# A minibinder on the small subunit of 3-isopropylmalate dehydratase

A phenylalanine near the start of a helix marks this site on the small subunit of 3-isopropylmalate dehydratase from Eubacteriales. Hydrophobic side chains surround it, and a pair of arginines lies on a neighbouring helix.

Target sequence: MFASSCCCQCGKGVYNKSGGTRAMKIWCFGNYVDTDAILPAKYLNNNDPEFYSKHCLEQLNINFAKEVKKGDIVLGGEFFGYGSSRESAPYAIKYLGVEAIFARSFSRIFFRNSINIGLPVIDVNQEEYEFLLGADNVWFSRDYETVHAANQGSTLLIKTKFPVFIKEILAHGGLLKSYGGMSI

Starting binder, 92 residues: MSEEERAQKTANFILKVISNQLIEFSLRMKDKKEFKKIEKRAVKKYKKVAKNPKKYLDKYEEVKKLYDEIQKIPDDDVDKQLEYFLKILDLL

The two are predicted to dock like this:
Amino acid sequence: MFASSCCCQCGKGVYNKSGGTRAMKIWCFGNYVDTDAILPAKYLNNNDPEFYSKHCLEQLNINFAKEVKKGDIVLGGEFFGYGSSRESAPYAIKYLGVEAIFARSFSRIFFRNSINIGLPVIDVNQEEYEFLLGADNVWFSRDYETVHAANQGSTLLIKTKFPVFIKEILAHGGLLKSYGGMSI
Amino acid sequence: MSEEERAQKTANFILKVISNQLIEFSLRMKDKKEFKKIEKRAVKKYKKVAKNPKKYLDKYEEVKKLYDEIQKIPDDDVDKQLEYFLKILDLL
């Protein structure tokens, strides 16, 4: 169903009111987005993220890598990131500047790989998912305890339920940055 | 490869093992008090390894062997996975 992907791009309607900065956009993808859909294996012969990230999610939305901006959000359905354990898949999404991924569920390996590189991944229930489909702004509390989503005056508060260890990894931008830098 | 580079690679491996298992346990353990105890202990060891990589250079093979054993344990046997993880922490 390609129609659902088109609907998600409508969330970019608030653009360029404050001096050229467009509003954040939520890029919606359906269920069972596997790692090959995120980053096809054929692009992994070149391990430069500048190269392979340009092909991120291209099979589902050819414009995603071209139009995504720092701070944008990815919204997925069930089992986002299943398939192979390749770390380049979540890294391609992070490299493009995506602030977070929300999904009905994630594969466990994709979840942990994302956390380790400092990319927030949040499981959402059906009500939260539906609110995010129409949200025009999404932001984290400073401690990564909560996510705030807004849609034209309506707001939703999503608790991340992250343990302290994960919150610290995310606050410092990834695994190798969090405790090595902090404990020095 | 220099000793410093080997030590850093070994440390990065150990830190990733600790992080991967903490994240898995955070998702799967039902007893939150027990998880918090494990988390506190594991973070302490994480910080020690990150602070002084050279001290752990000779731990690579043992940590790798134990971590490989964790990967063979069925997903629903969280207690057995935890038993092996605690053995890893004891090496550090």
């Amino acid at each position: 169903m390609f129609a659902s992907s088109c609907c998600c791009q409508c969330g970019k309607g608030v653009y360029n009111k404050s001096g050229g900065t467009r509003a954040m956009k939520i890029w919606c993808f359906g269920n069972y987005v596997d790692t090959d859909a995120i980053l096809p294996a054929k692009y992994l012969n070149n391990n430069d993220p500048e190269f392979y990230s340009k092909h991120c999610l291209e099979q589902l939305n050819i414009n995603f890598a071209k139009e995504v901006k720092k701070g944008d959000i990815v919204l997925g359905g069930e089992f986002f990131g299943y398939g192979s354990s390749r770390e380049s898949a979540p890294y391609a999404i992070k490299y493009l500047g995506v602030e977070a991924i929300f999904a009905r569920s994630f594969s466990r390996i994709f979840f942990r790989n994302s956390i380790n590189i400092g990319l927030p991944v949040i499981d959402v229930n059906q009500e939260e998912y539906e609110f995010l489909l129409g949200a025009d702004n999404v932001w984290f509390s400073r401690d990564y305890e909560t996510v705030h989503a807004a849609n034209q005056g309506s707001t939703l508060l999503i608790k991340t339920k992250f343990p302290v260890f994960i919150k610290e990894i995310l606050a410092h931008g990834g695994l190798l940055k969090s405790y090595g830098g902090m404990s020095i | 490869m220099s000793e410093e580079e080997r030590a850093q690679k070994t440390a990065n491996f150990i830190l990733k093992v600790i992080s991967n298992q903490l994240i898995e346990f955070s998702l799967r353990m039902k007893d939150k008090k027990e998880f918090k105890k494990i988390e506190k202990r594991a973070v302490k060891k994480y910080k020690k390894v990150a602070k002084n990589p050279k001290k752990y250079l000779d731990k690579y093979e043992e940590v790798k062997k134990l971590y490989d054993e964790i990967q063979k344990i069925p997903d629903d046997d969280v207690d057995k996975q935890l038993e092996y993880f605690l053995k890893i922490l004891d090496l550090l």

The binder laid its first helix across the target's R108, R112 and N116, and its second against the phenylalanine, F165, and Y179. Target residues discussed here are numbered 87 or higher, and binder residues 75 or lower. All structures and binding effects were computed, and none was measured. Each design was built from and compared with the best so far, the working design.

## The F165 patch and R108

With K16→I, F35→G and E39→Q, predicted engagement with the target faded. On the binder's first helix, K16 had formed a salt bridge with E87, whereas isoleucine only grazed L175. On the second, glycine gave up F35's packing against P163, and glutamine lost E39's hydrogen bonds to the backbone of V164 and F165. Any of these losses could have mattered.

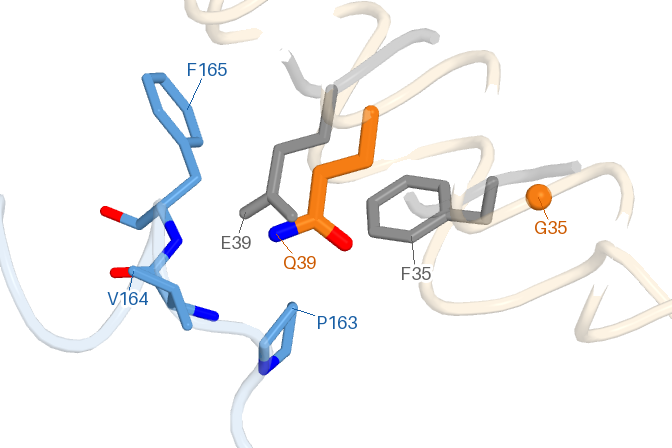
E39→Q and F35→G near the target's P163, V164 and F165, with old side chains gray, new ones orange and target residues blue. Throughout, dashed lines are the polar contacts of just the one model drawn; the text follows the consensus of the predictions, so the two can differ.

It would seem that R28→H, F35→V and E39→A left modelled affinity lower. Histidine replaced a like-charge encounter with R108 by a hydrogen bond, a sensible trade on paper. But V35 and A39 made no lasting contact, probably being too short, and the binder shifted.

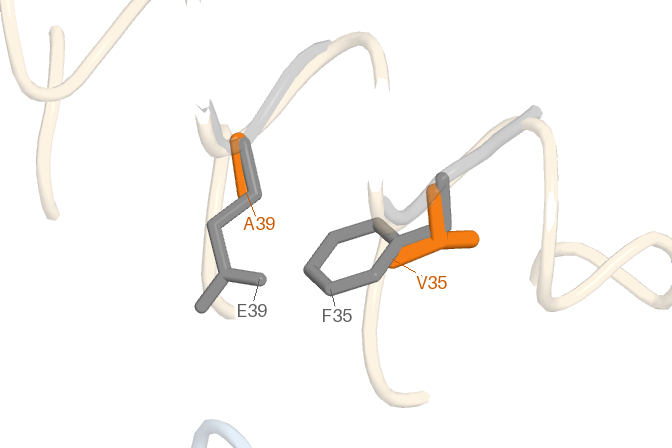
E39→A and F35→V, with the old binder laid onto the new pose and no target residue close enough to draw.

D75→Q was predicted to be affinity-lowering. This binder loop residue had formed a salt bridge with R108, and glutamine kept only a hydrogen bond. Since nothing else was mutated, the negative charge itself appeared useful.

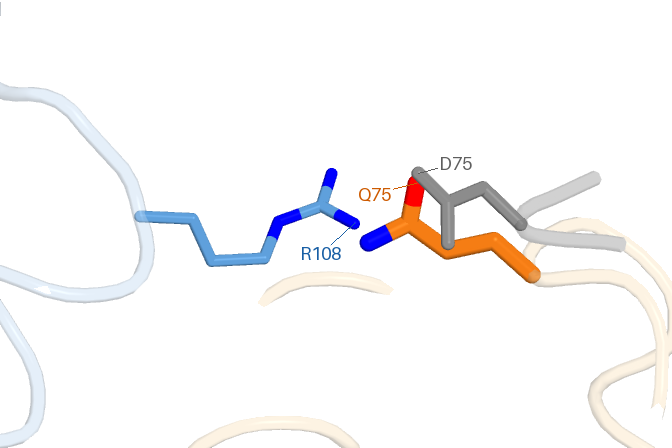
D75→Q beside the target's R108.

With N20→D and E39→I, modelled affinity rose sharply. On the first helix, D20 kept the asparagine's hydrogen bond to N116 and added a salt bridge with R112. I39 exchanged backbone hydrogen bonds for hydrophobic packing on F165 and Y179. The pose also shifted, and neither mutation could be credited alone. Both were carried into the new working design.

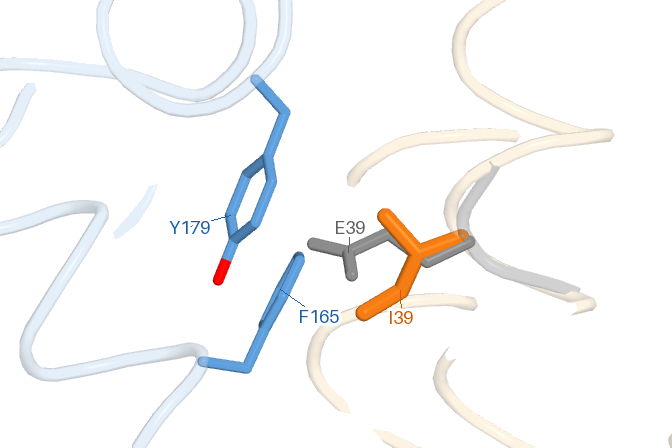
E39→I beside the target's F165 and Y179, with the old binder laid onto the new pose.

## Around R112 and N116

Under S19→A, F35→A and K48→F, engagement was expected to weaken greatly. Alanine at 19 touched L175 but lacked the hydroxyl that had bonded to N116. Alanine at 35 lost the aromatic packing F35 now made with F165. Position 48 had no regular contact before or after, making the other mutations the likelier causes.

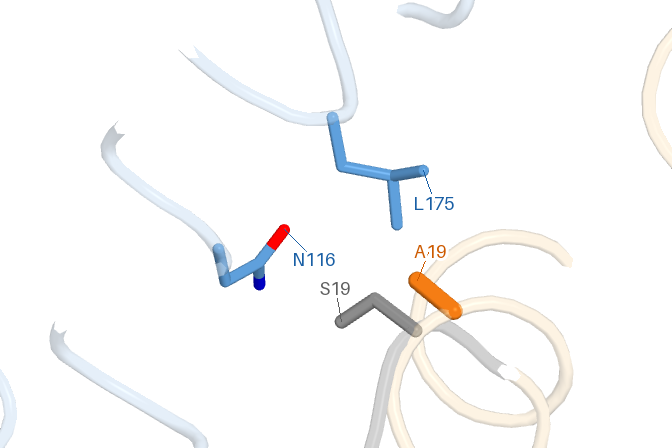
S19→A with the target's N116 and L175.

The pair E24→R and D75→R appeared to leave predicted affinity far lower. E24, on the first helix, had formed salt bridges with R108 and R112, and D75 with R108. Reversing the charges set arginine against arginine, and the resulting repulsion plausibly explained why the binder moved.

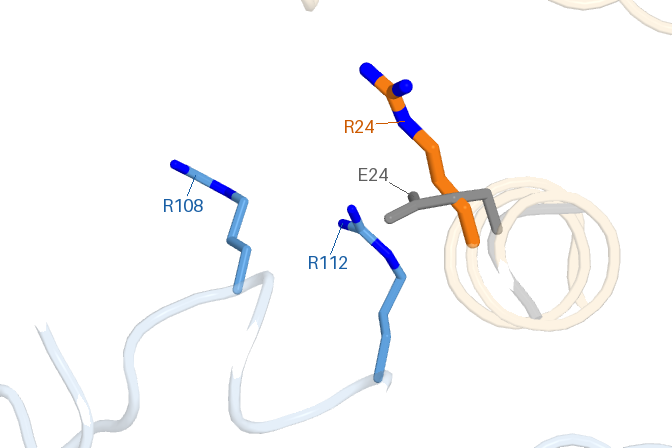
E24→R facing the target's R108 and R112.

The variant with D20→E and I23→R was classed by the prediction as strongly affinity-lowering. The model could not place it reliably, so its new contacts were unknown. I23 had nestled against R112, I115 and N116, a spot where a long, positive side chain may fit poorly, though the longer acid at 20 could also have contributed.

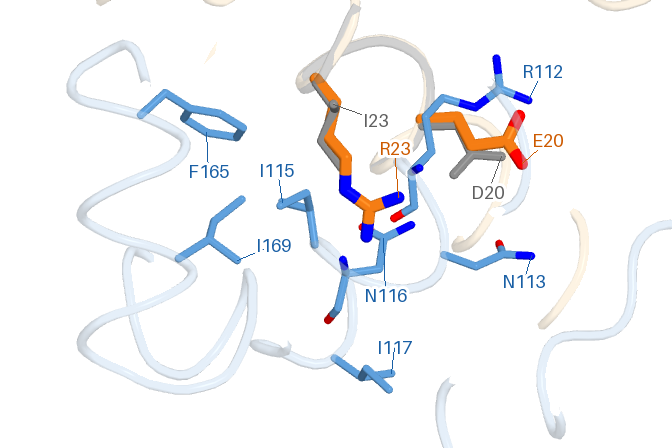
I23→R and D20→E laid onto the earlier design's pose, among target residues including R112, I115, N116 and F165.

With K16→H, computed affinity roughly matched the working design's. Lysine had rested against E87 and hydrogen-bonded to N113. Histidine bonded to E87 and N116, while D20 lost its own bond to N116. The exchange seemed about even, and K16 stayed.

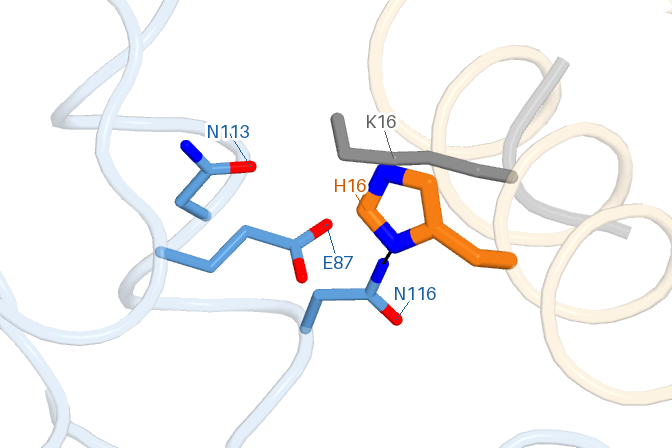
K16→H among the target's E87, N113 and N116.

With D20→E and L22→F, predicted engagement fell steeply. Again no trustworthy pose emerged. L22 had fitted against F165 and L175, where a phenyl ring might be crowded. Glutamate at 20 was common to both unplaceable designs, which made its extra length a suspect, but it was never tried alone.

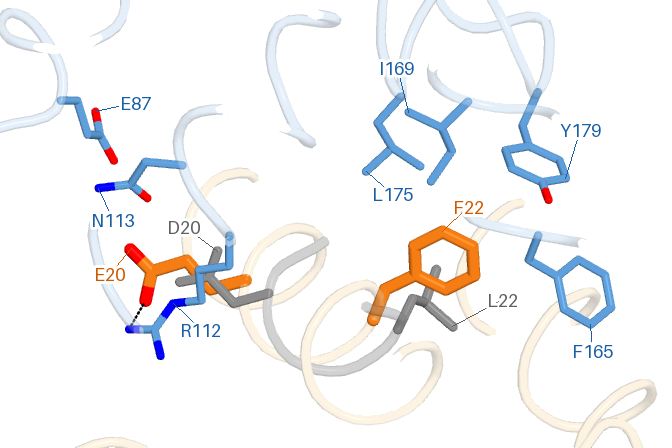
D20→E and L22→F with target residues including R112, N113, F165 and L175.

It would seem that K16→N, D20→N and K47→H left predicted affinity lower. N16 hydrogen-bonded to E87 and N116, while N20 kept its bond to N116 but lost the R112 salt bridge. On the second helix, H47 traded lysine's bond to the G180 backbone for packing on Y179, which I39 stopped touching. The cost could not be assigned to one mutation.

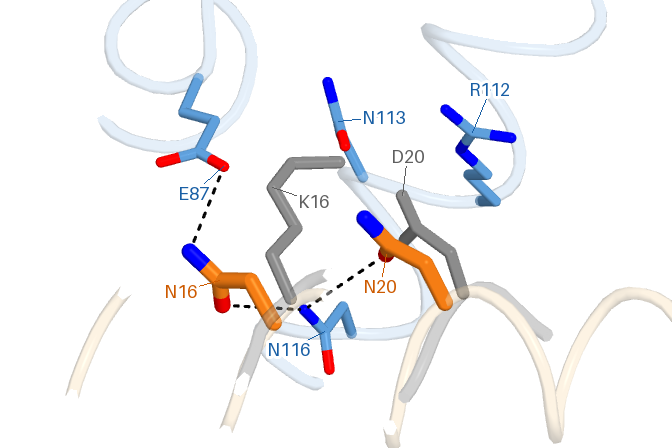
D20→N and K16→N near the target's E87, R112, N113 and N116.

D20→S was predicted to be affinity-enhancing. Serine gave up the salt bridge yet still touched R112 and hydrogen-bonded to N116, and the binder's Y67 gained a hydrogen bond to R112. Position 20 evidently needed no charge, and a compact polar group may have been enough. S20 joined I39 in the working design.

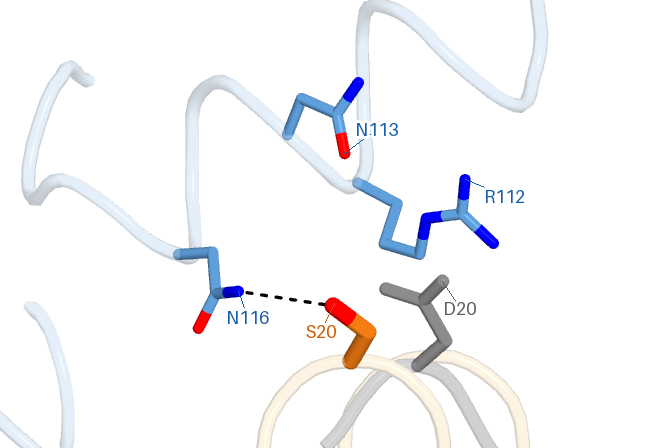
D20→S beside the target's R112, N113 and N116.

## The second helix, from F165 to Y179

With K16→H, I39→E and A50→G, modelled engagement declined. H16 turned the E87 salt bridge into a hydrogen bond. E39 regained the backbone bonds to V164 and F165 but gave up isoleucine's reach to Y179 and M182, and the pose shifted. G50 only brushed Y179, and glycine also tends to destabilize helices.

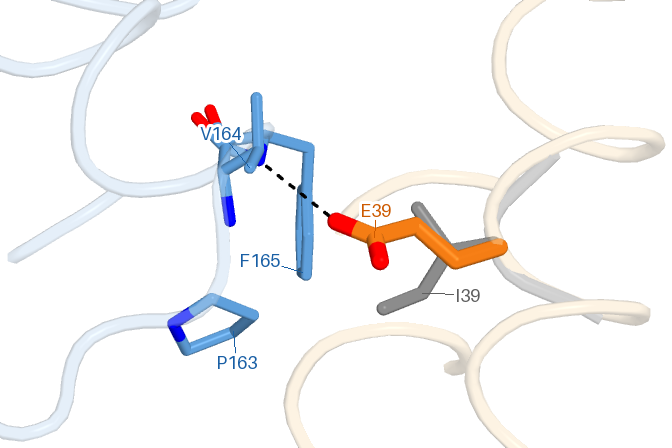
I39→E near the target's P163, V164 and F165, with the old binder laid onto the new pose.

R28→Q with I39→E appeared to leave predicted affinity much lower. Glutamine lay against R108 without the like-charge conflict, while E39 bonded to the F165 backbone and lost contact with Y179 and M182. The binder shifted, and L22 left L175. These changes did not clearly explain so large a drop.

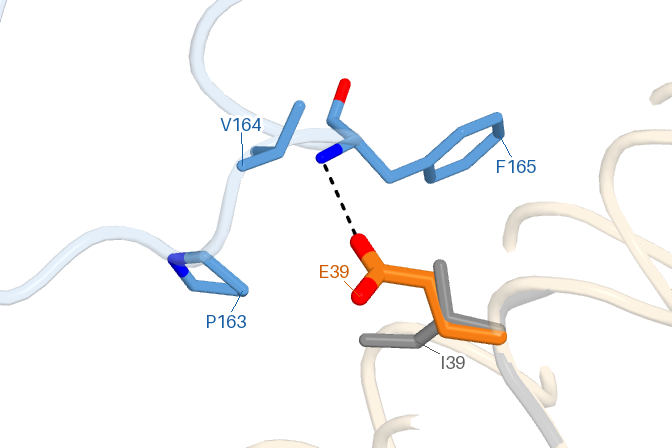
I39→E by the target's P163, V164 and F165, with the old binder laid onto the new pose.

The variant with R28→Q and Y46→M came out as strongly affinity-lowering in the model. Q28 made no persistent contact. Y46 had covered L175 and L176, whereas methionine turned to Y179, and in the shifted pose I39 lost Y179 and V43 lost L175. Relieving the apparent repulsion at 28 had again brought no overall gain.

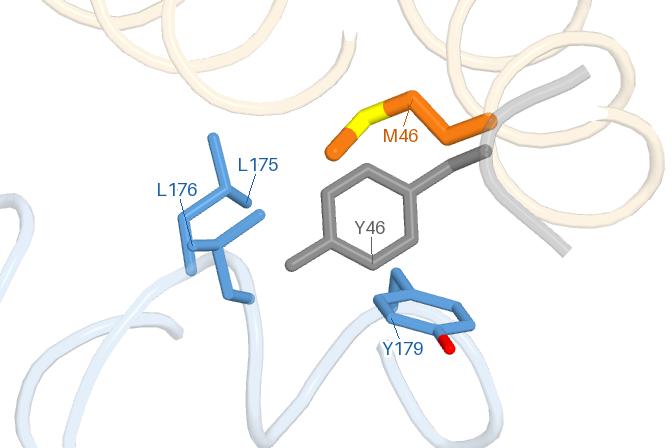
Y46→M with the target's L175, L176 and Y179.

With S20→N, I39→E and Y46→M, computed affinity increased over the working design. N20 kept serine's contacts with R112 and N116, E39 bonded to the backbone of V164 and F165, and M46 packed on Y179. As the pose shifted, the binder's N12 reached L176 and the M182 backbone. Glutamate at 39 and methionine at 46 had each appeared in poorer designs, so their value seemed to depend on context. All three mutations were kept.

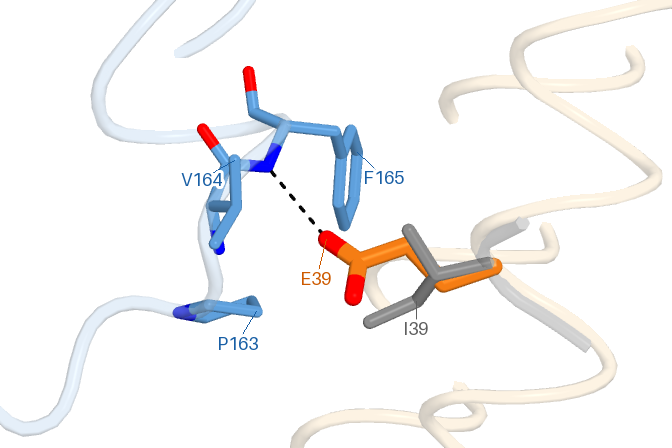
I39→E next to the target's P163, V164 and F165, with the old binder laid onto the new pose.

## The whole interface

That last design was the best overall, with a confidently modelled interface and far stronger predicted binding than the start.

Final binder: MSEEERAQKTANFILKVISNQLIEFSLRMKDKKEFKKIEKRAVKKMKKVAKNPKKYLDKYEEVKKLYDEIQKIPDDDVDKQLEYFLKILDLL

Positions 20 and 39 had returned to their original residues, so Y46→M was the only net mutation. In the starting background, then, it accounted for the gain. Flexible methionine may have let the helices settle differently: L15 now packed on L175 and Y179, and Q8 and K9 reached M182 and I184 in the target's tail.

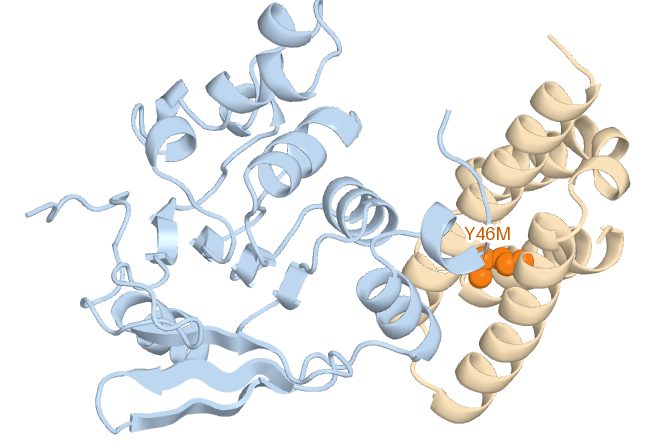
The final complex, with the target pale blue, the binder pale orange and the side chain that differs from the start as orange spheres.

The predictions favored hydrophobic cover along F165, L175 and Y179, supplied by the binder's L15, L22, F35, V43 and M46, with I23 against F111 and I115. They favored acids at 24 and 75 facing the arginines, and compact polar residues at 19 and 20 for N116. At 16, lysine or histidine could serve E87. Position 39 could use isoleucine for packing or, alongside N20 and M46, glutamate to bond with the backbone at the start of the F165 helix, where amide groups suit an acid.

The predictions argued against removing the charge at 75 or making 24 and 75 both positive. Glutamate at 20, phenylalanine at 22, arginine at 23, a smaller residue at 35 and replacements for R28 also appeared only in poorer designs, although always with other mutations, so those warnings were less certain.